Q: The target is a four helix bundle protein from Candidatus Uhrbacteria.

Target sequence: MFDFEKLVAYQKAKEVNQKIQKILIDKKINAFLRDQLYRASVSMVINIAEGTGKLSKQDRKNFYVISRGSVFECASLLELICDENIITNKELVNLKSNLEEVSRLLSGLINSFTK

Starting nanobody, numbered sequentially along the chain: QVQLQESGGGLVQAGGSLRLSCAASGNTFNIVRMGWYRQAPGKERELVASITSDGTTYYADSVKGRFTISRDNAKNTVYLQMNSLKPEDTAVYYCAALDFKLLLLVTGDFLSAYYWGQGTQVTVSS

A model of the two together, with the target as the first chain:
Amino acid sequence: MFDFEKLVAYQKAKEVNQKIQKILIDKKINAFLRDQLYRASVSMVINIAEGTGKLSKQDRKNFYVISRGSVFECASLLELICDENIITNKELVNLKSNLEEVSRLLSGLINSFTK
Amino acid sequence: QVQLQESGGGLVQAGGSLRLSCAASGNTFNIVRMGWYRQAPGKERELVASITSDGTTYYADSVKGRFTISRDNAKNTVYLQMNSLKPEDTAVYYCAALDFKLLLLVTGDFLSAYYWGQGTQVTVSS
Repeated sequence: MFDFEKLVAYQKAKEVNQKIQKILIDKKINAFLRDQLYRASVSMVINIAEGTGKLSKQDRKNFYVISRGSVFECASLLELICDENIITNKELVNLKSNLEEVSRLLSGLINSFTK
Repeated sequence: QVQLQESGGGLVQAGGSLRLSCAASGNTFNIVRMGWYRQAPGKERELVASITSDGTTYYADSVKGRFTISRDNAKNTVYLQMNSLKPEDTAVYYCAALDFKLLLLVTGDFLSAYYWGQGTQVTVSS
């Protein structure tokens, strides 16, 4: 069952990243916030992919933890961007809902390694 | 496209050191991670060490404390310092660079999002 859960988390993270990338392309965002959001969103996706690799259980868990931290960072940065009126509150709520789903999936994966 | 050129392999006695280099050229804009994989005869290719564009590193358990990955952003080059080499480190070492645009297109084979070098042989004798 672990491979299916990993794939779902990965696909959901890719979906959120694509929405974030569209915002980065379509909106005028100051360079600092743009760079931070881009990096956090990329980190979210690539660290799930690494956690599915041929690594020790502890190393795989560590990649999922890094990804979950990046999910939180994405949410925080999107809140700041919304505060600057760059995206609407409706867009923020939708994006945070998607990020919360990824976070829940990651927490499930992380907990599967905990005794 | 991206081209990767490895160097620094060779024959070394157990306990010795080697330093691998991998220079990336071409369209490197979407490269978000570089690193090293190795493949011993009859075995699958495995991740050894990697470094992201922001400097975050990873090491396989089998090389932690012995190998160090680093990067020179100005030269688009990554290095793998390999110390305290063991015969089981013998393998072809491949430089790999993860292209994020390719990663978004794959559905299950994450290695297909990587560019690969031609490989460099590392042989550790007893």

A: Every structure and binding effect here is a computer prediction, not a measurement.

Q: How does the first design, with nanobody mutations Tyr58→Thr/Phe100→Leu, fare?

A: It is a far poorer predicted binder, so the starting nanobody remains the working design. Tyr58 in CDR2 rests on the target's Asp59 and Phe63, while Phe100 in CDR3 lies against its Asn17, Val42, Val45 and Ile46. Both replacements are smaller and may cover less surface, but no reliable complex emerges to show which matters.

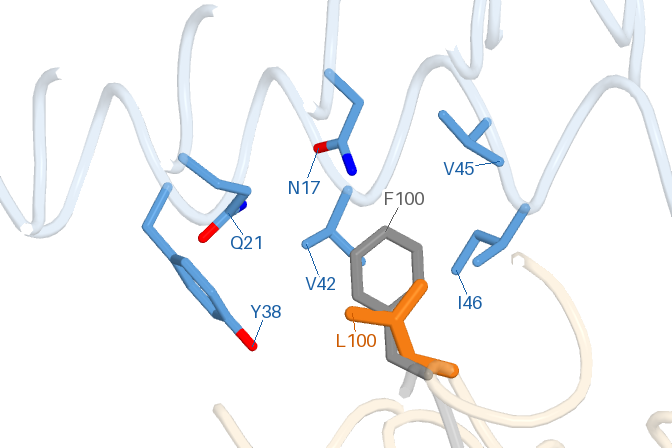
Phe100→Leu near the target's Asn17, Val42, Val45 and Ile46, with the old side chain gray, the new one orange and target residues blue. Only one of the repeated predictions is pictured each time, with dashes for its possible hydrogen bonds; the text follows the consensus of the predictions, so the two can differ.

Q: What about Leu98→Ile/Leu104→Glu, both in CDR3?

A: The calculation strongly disfavors the pair, and it is dropped. Leu98 packs against the target's Ile46, and the backbone of Leu104 hydrogen-bonds to its Lys14. Glutamate might seem a natural partner for that lysine, but the variant has no dependable binding pose, leaving the cause unclear.

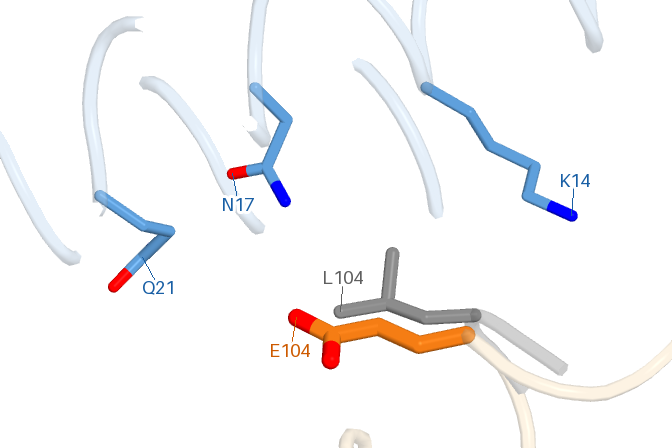
Leu104→Glu with the target's Lys14, Asn17 and Gln21.

Q: And Asp54→Trp in CDR2?

A: Predicted affinity is much higher, and this becomes the working design. The aspartate only grazes the target's Arg39, whereas tryptophan packs against both Arg39 and Val42. A broad aromatic ring can lie along an arginine while covering a neighboring hydrophobic side chain, which probably explains the gain.

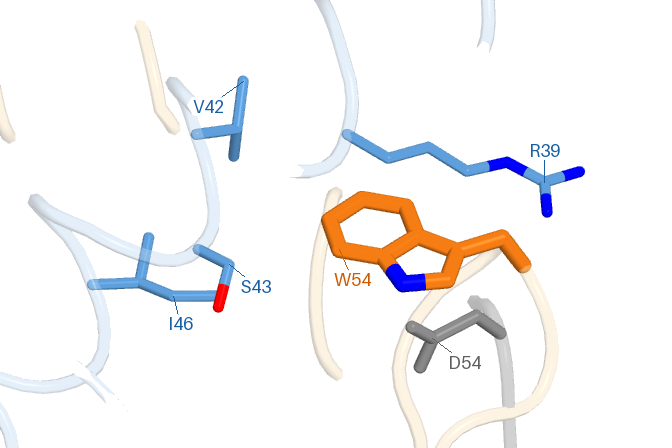
Asp54→Trp with the target's Arg39, Val42, Ser43 and Ile46.

Q: What does Arg33→Tyr/Tyr58→Phe do?

A: It is computed to be unfavorable and is not kept. In the working design, Arg33 in CDR1 leans on the target's Ile46, hydrogen-bonds to Asn47 and forms a salt bridge with Glu50. Tyrosine retains only packing against Glu50. Phe58 still rests on the target's Asp59 and Phe63 but lacks the hydroxyl that bonds to Asp59. Either polar loss could be responsible.

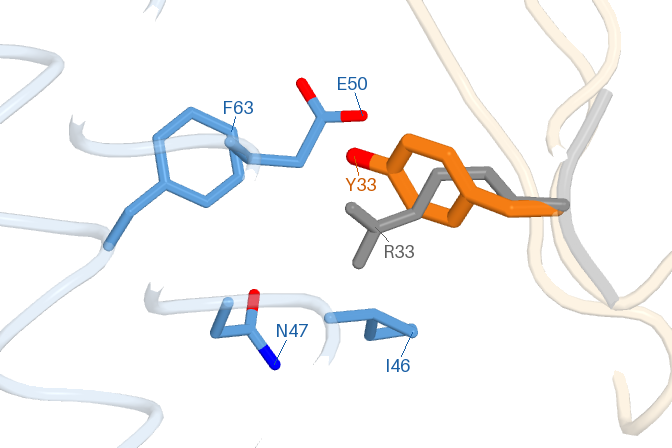
Arg33→Tyr with the target's Ile46, Asn47, Glu50 and Phe63.

Q: How does Arg33→Gln/Trp54→Ser compare?

A: This is a much poorer predicted binder, with no trustworthy pose, so the working design stands. Glutamine has no charge to pair with the target's Glu50, and serine has no ring to cover its Arg39 and Val42. The two effects cannot be separated.

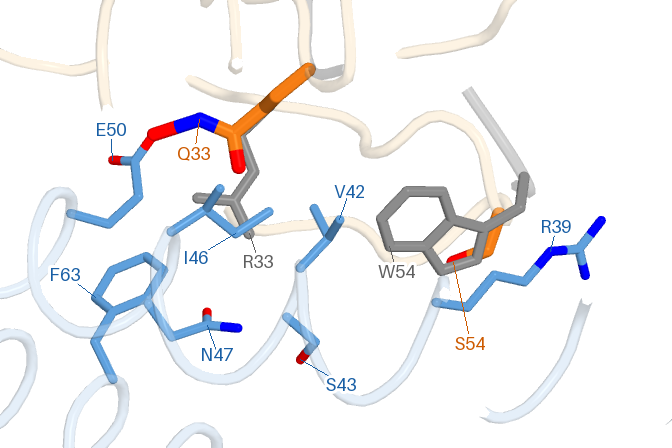
Arg33→Gln/Trp54→Ser with the target's Arg39, Val42, Asn47 and Glu50.

Q: What happens with Thr52→Ser/Leu105→Tyr?

A: Predicted affinity is lower, and both mutations are set aside. Thr52 in CDR2 just brushes the target's Ile46, and serine makes no lasting contact. Position 105 in CDR3 has no consistent partner before or after. Such small contact changes do not really explain the decline.

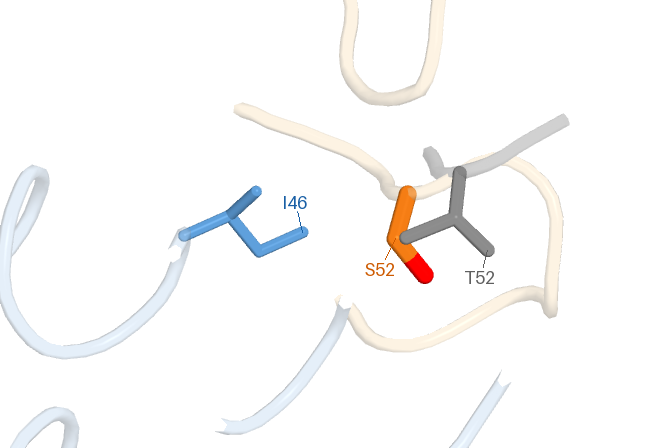
Thr52→Ser with the target's Ile46.

Q: And Thr107→Gly/Leu111→Asn in CDR3?

A: The calculation favors this pair, and both join the working design. Thr107 hardly reaches the target's Leu7 and Gln11, while Gly107 forms a backbone hydrogen bond to Gln11. Neither residue at 111 touches the target steadily. Elsewhere, the nanobody's Tyr58 gains a hydrogen bond to the target's Asn62. Glycine's flexibility may let the loop settle differently, though either mutation could supply the benefit.

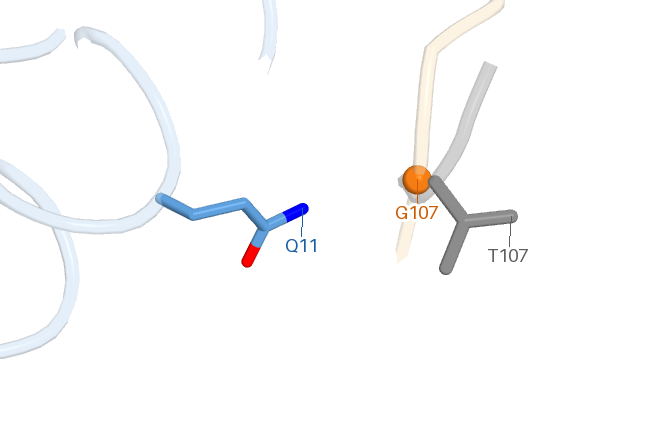
Thr107→Gly with the target's Gln11.

Q: What does Phe100→Leu do on its own?

A: Predicted affinity is about the same, and the working design keeps phenylalanine. Leucine holds on to the target's Val42 but gives up Asn17, Val45 and Ile46, so the ring's wider reach appears dispensable. That points toward Tyr58→Thr as the trouble in the first design, although the background has since changed.

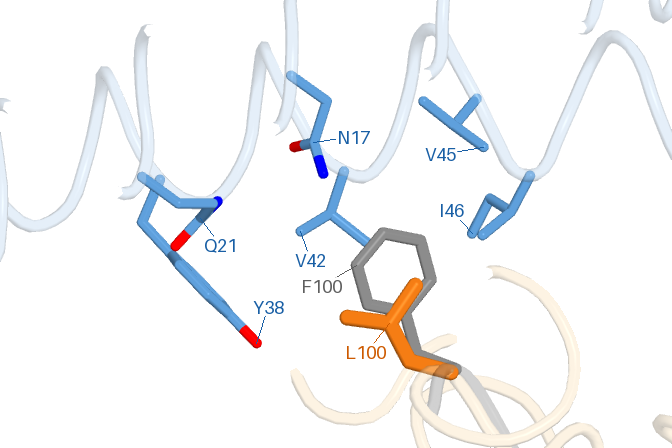
Phe100→Leu with the target's Asn17, Val42, Val45 and Ile46.

Q: How does Arg33→Asn/Tyr114→Trp fare?

A: It is computed to be highly unfavorable and is discarded. Asn33 hydrogen-bonds to the target's Glu50 but loses arginine's salt bridge and its contacts with Ile46 and Asn47. In CDR3, Tyr114 hydrogen-bonds to that same glutamate, whereas tryptophan merely packs against it. The nanobody's Gly107 also lets go of the target's Gln11. Leaving Glu50 with weaker polar partners is a plausible cause.

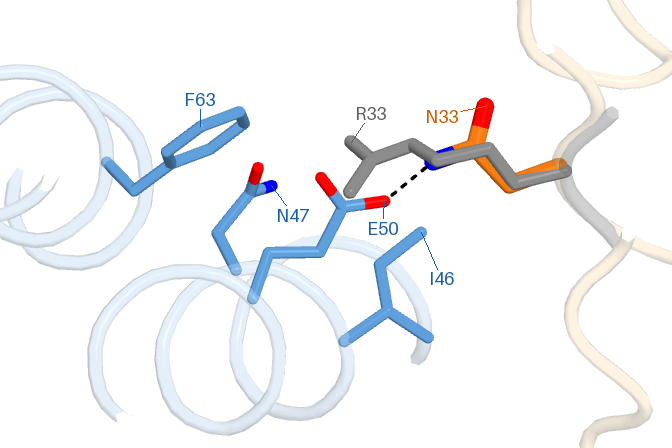
Arg33→Asn with the target's Ile46, Asn47, Glu50 and Phe63.

Q: What about Tyr58→Phe/Gly107→Pro?

A: The result is a poorer predicted binder, so neither is kept. Phe58 stays on the target's Asp59 and Phe63 but loses the hydrogen bonds to Asp59 and Asn62, along with packing on Asn62 and Ile66. Proline, rigid and lacking a backbone NH, gives up the bond to the target's Gln11 and only skims Leu7 and Tyr10. The nanobody's Asp61 also ends up near the target's like-charged Asp59. Any of these could contribute.

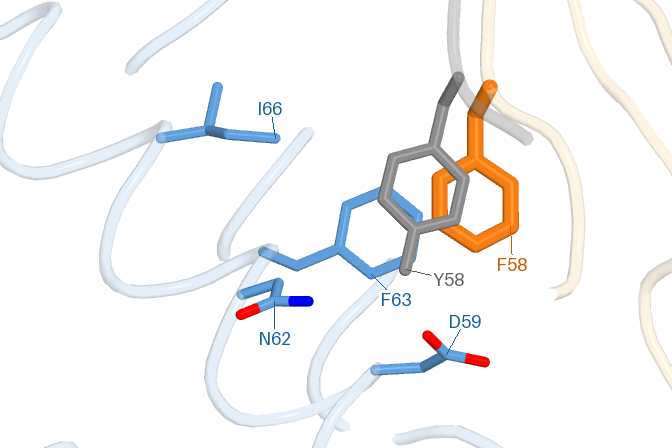
Tyr58→Phe with the target's Asp59, Asn62, Phe63 and Ile66.

Q: And Tyr58→Gly?

A: Predicted affinity is far lower, and tyrosine stays. Its ring and hydroxyl engage the target's Asp59, Asn62, Phe63 and Ile66, while glycine keeps no steady contact. The bond from the nanobody's Gly107 to the target's Gln11 disappears too. As a single mutation, this is direct evidence that the modelled interface depends on Tyr58.

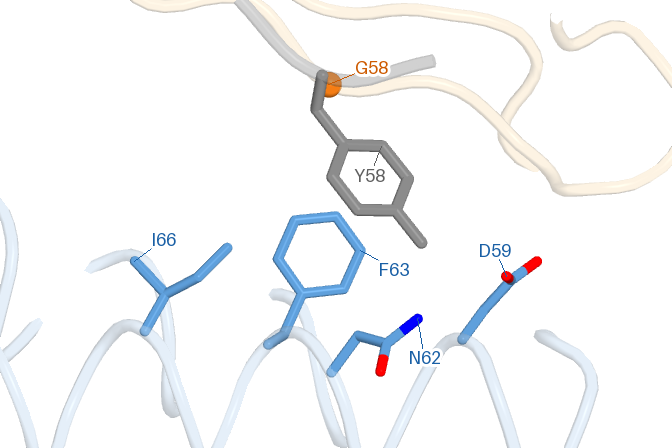
Tyr58→Gly with the target's Asp59, Asn62, Phe63 and Ile66.

Q: What comes of Trp54→Leu/Leu104→Ser?

A: The pair is heavily disfavored by the calculation and is dropped. Leucine is hydrophobic but lacks the flat face tryptophan offers the target's Arg39 and Val42. Leu104 packs on the target's Lys14 besides bonding to it through the backbone, and serine may be too small for that packing. Without a credible pose, both explanations are tentative.

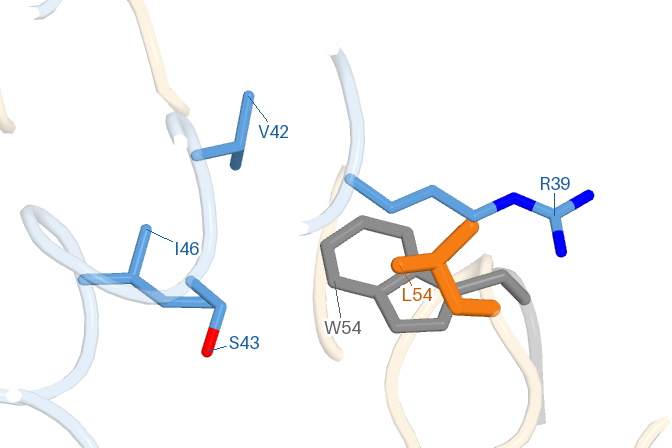
Trp54→Leu, laid onto the working design's pose, with the target's Arg39, Val42, Ser43 and Ile46.

Q: How does Trp54→Glu/Val106→Asp compare?

A: It is a far poorer predicted binder, and the working design is unchanged. Trp54 covers the target's Arg39 and Val42, and the backbone of Val106 in CDR3 bonds to its Lys14. Both new acids could in principle find a positive partner, yet no convincing complex forms. Charge matching apparently does not make up for what is removed.

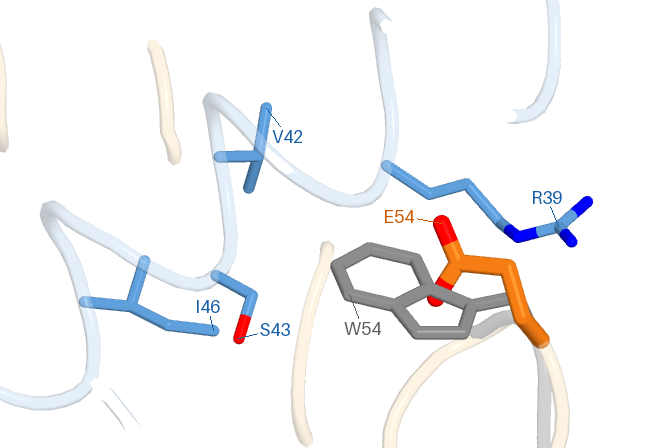
Trp54→Glu with the target's Arg39, Val42, Ser43 and Ile46.

Q: What about Arg33→Asn/Trp54→Ala?

A: Predicted affinity is again much lower, so both are rejected. Asparagine cannot form a salt bridge with the target's Glu50, and alanine is probably too short to span its Arg39 and Val42. The pose is too uncertain to assign new contacts or apportion the loss.

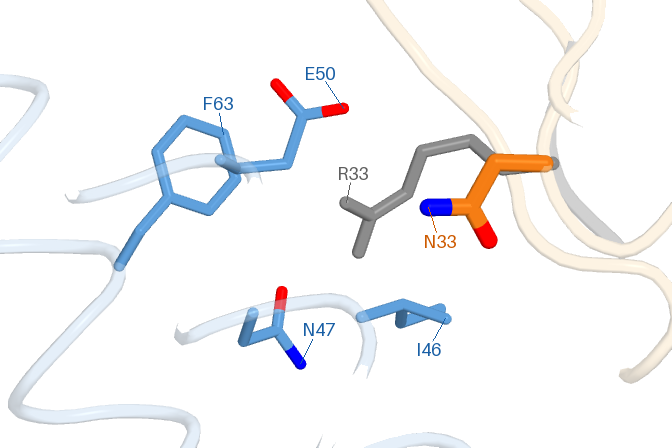
Arg33→Asn, laid onto the working design's pose, with the target's Ile46, Asn47, Glu50 and Phe63.

Q: And Phe110→Ile/Tyr114→Lys in CDR3?

A: This is a better predicted binder and becomes the working design. Phe110 packs on the target's Tyr10, Ala49 and Thr52, while isoleucine sits against Ala49 and Glu50. Lys114 replaces tyrosine's hydrogen bond to Glu50 with a salt bridge. That charge pairing may drive the gain, but neither mutation is tested alone. The bond from the nanobody's Gly107 to the target's Gln11 is lost, so it seems not to be essential.

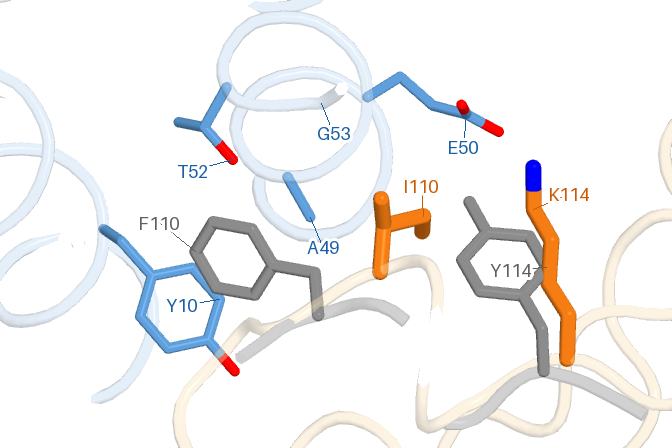
Phe110→Ile/Tyr114→Lys with the target's Tyr10, Ala49, Glu50 and Thr52.

Q: Which design is best overall?

A: The one carrying Asp54→Trp/Thr107→Gly/Phe110→Ile/Leu111→Asn/Tyr114→Lys. Its predicted affinity is far higher than the starting nanobody's, and its interface is modelled with confidence.

Final sequence: QVQLQESGGGLVQAGGSLRLSCAASGNTFNIVRMGWYRQAPGKERELVASITSWGTTYYADSVKGRFTISRDNAKNTVYLQMNSLKPEDTAVYYCAALDFKLLLLVGGDINSAKYWGQGTQVTVSS

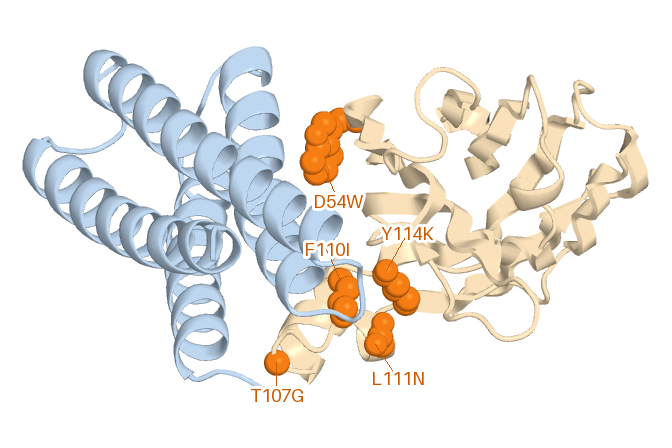
The whole final complex, with the target pale blue, the nanobody pale orange and side chains that differ from the start as orange spheres.

Q: What does this target want from a binder?

A: The predictions most clearly favor two aromatic side chains in CDR2, each supported by a single mutation. Tryptophan at 54 covers the target's Arg39 and Val42, and tyrosine at 58 combines packing around its Phe63 and Ile66 with hydrogen bonds to Asp59 and Asn62.

They also favor positive charge around the target's Glu50, supplied by the nanobody's Arg33 and Lys114, though those positions only change alongside others. Hydrophobic residues at 32, 98, 100, 103 and 110 cover the target's Val42, Ile46 and Ala49, with leucine doing about as well as phenylalanine at 100. The backbone at 103 and 104 bonds to the target's Tyr10 and Lys14.

The calculations argue against shrinking the side chains at 54 or 58, removing the hydroxyl at 58, or neutralizing Arg33. They also give no support to placing acids at 54, 104 or 106 simply because a positive target residue is close. Most of these warnings come from paired mutations, so they are less certain than the case for Trp54 and Tyr58.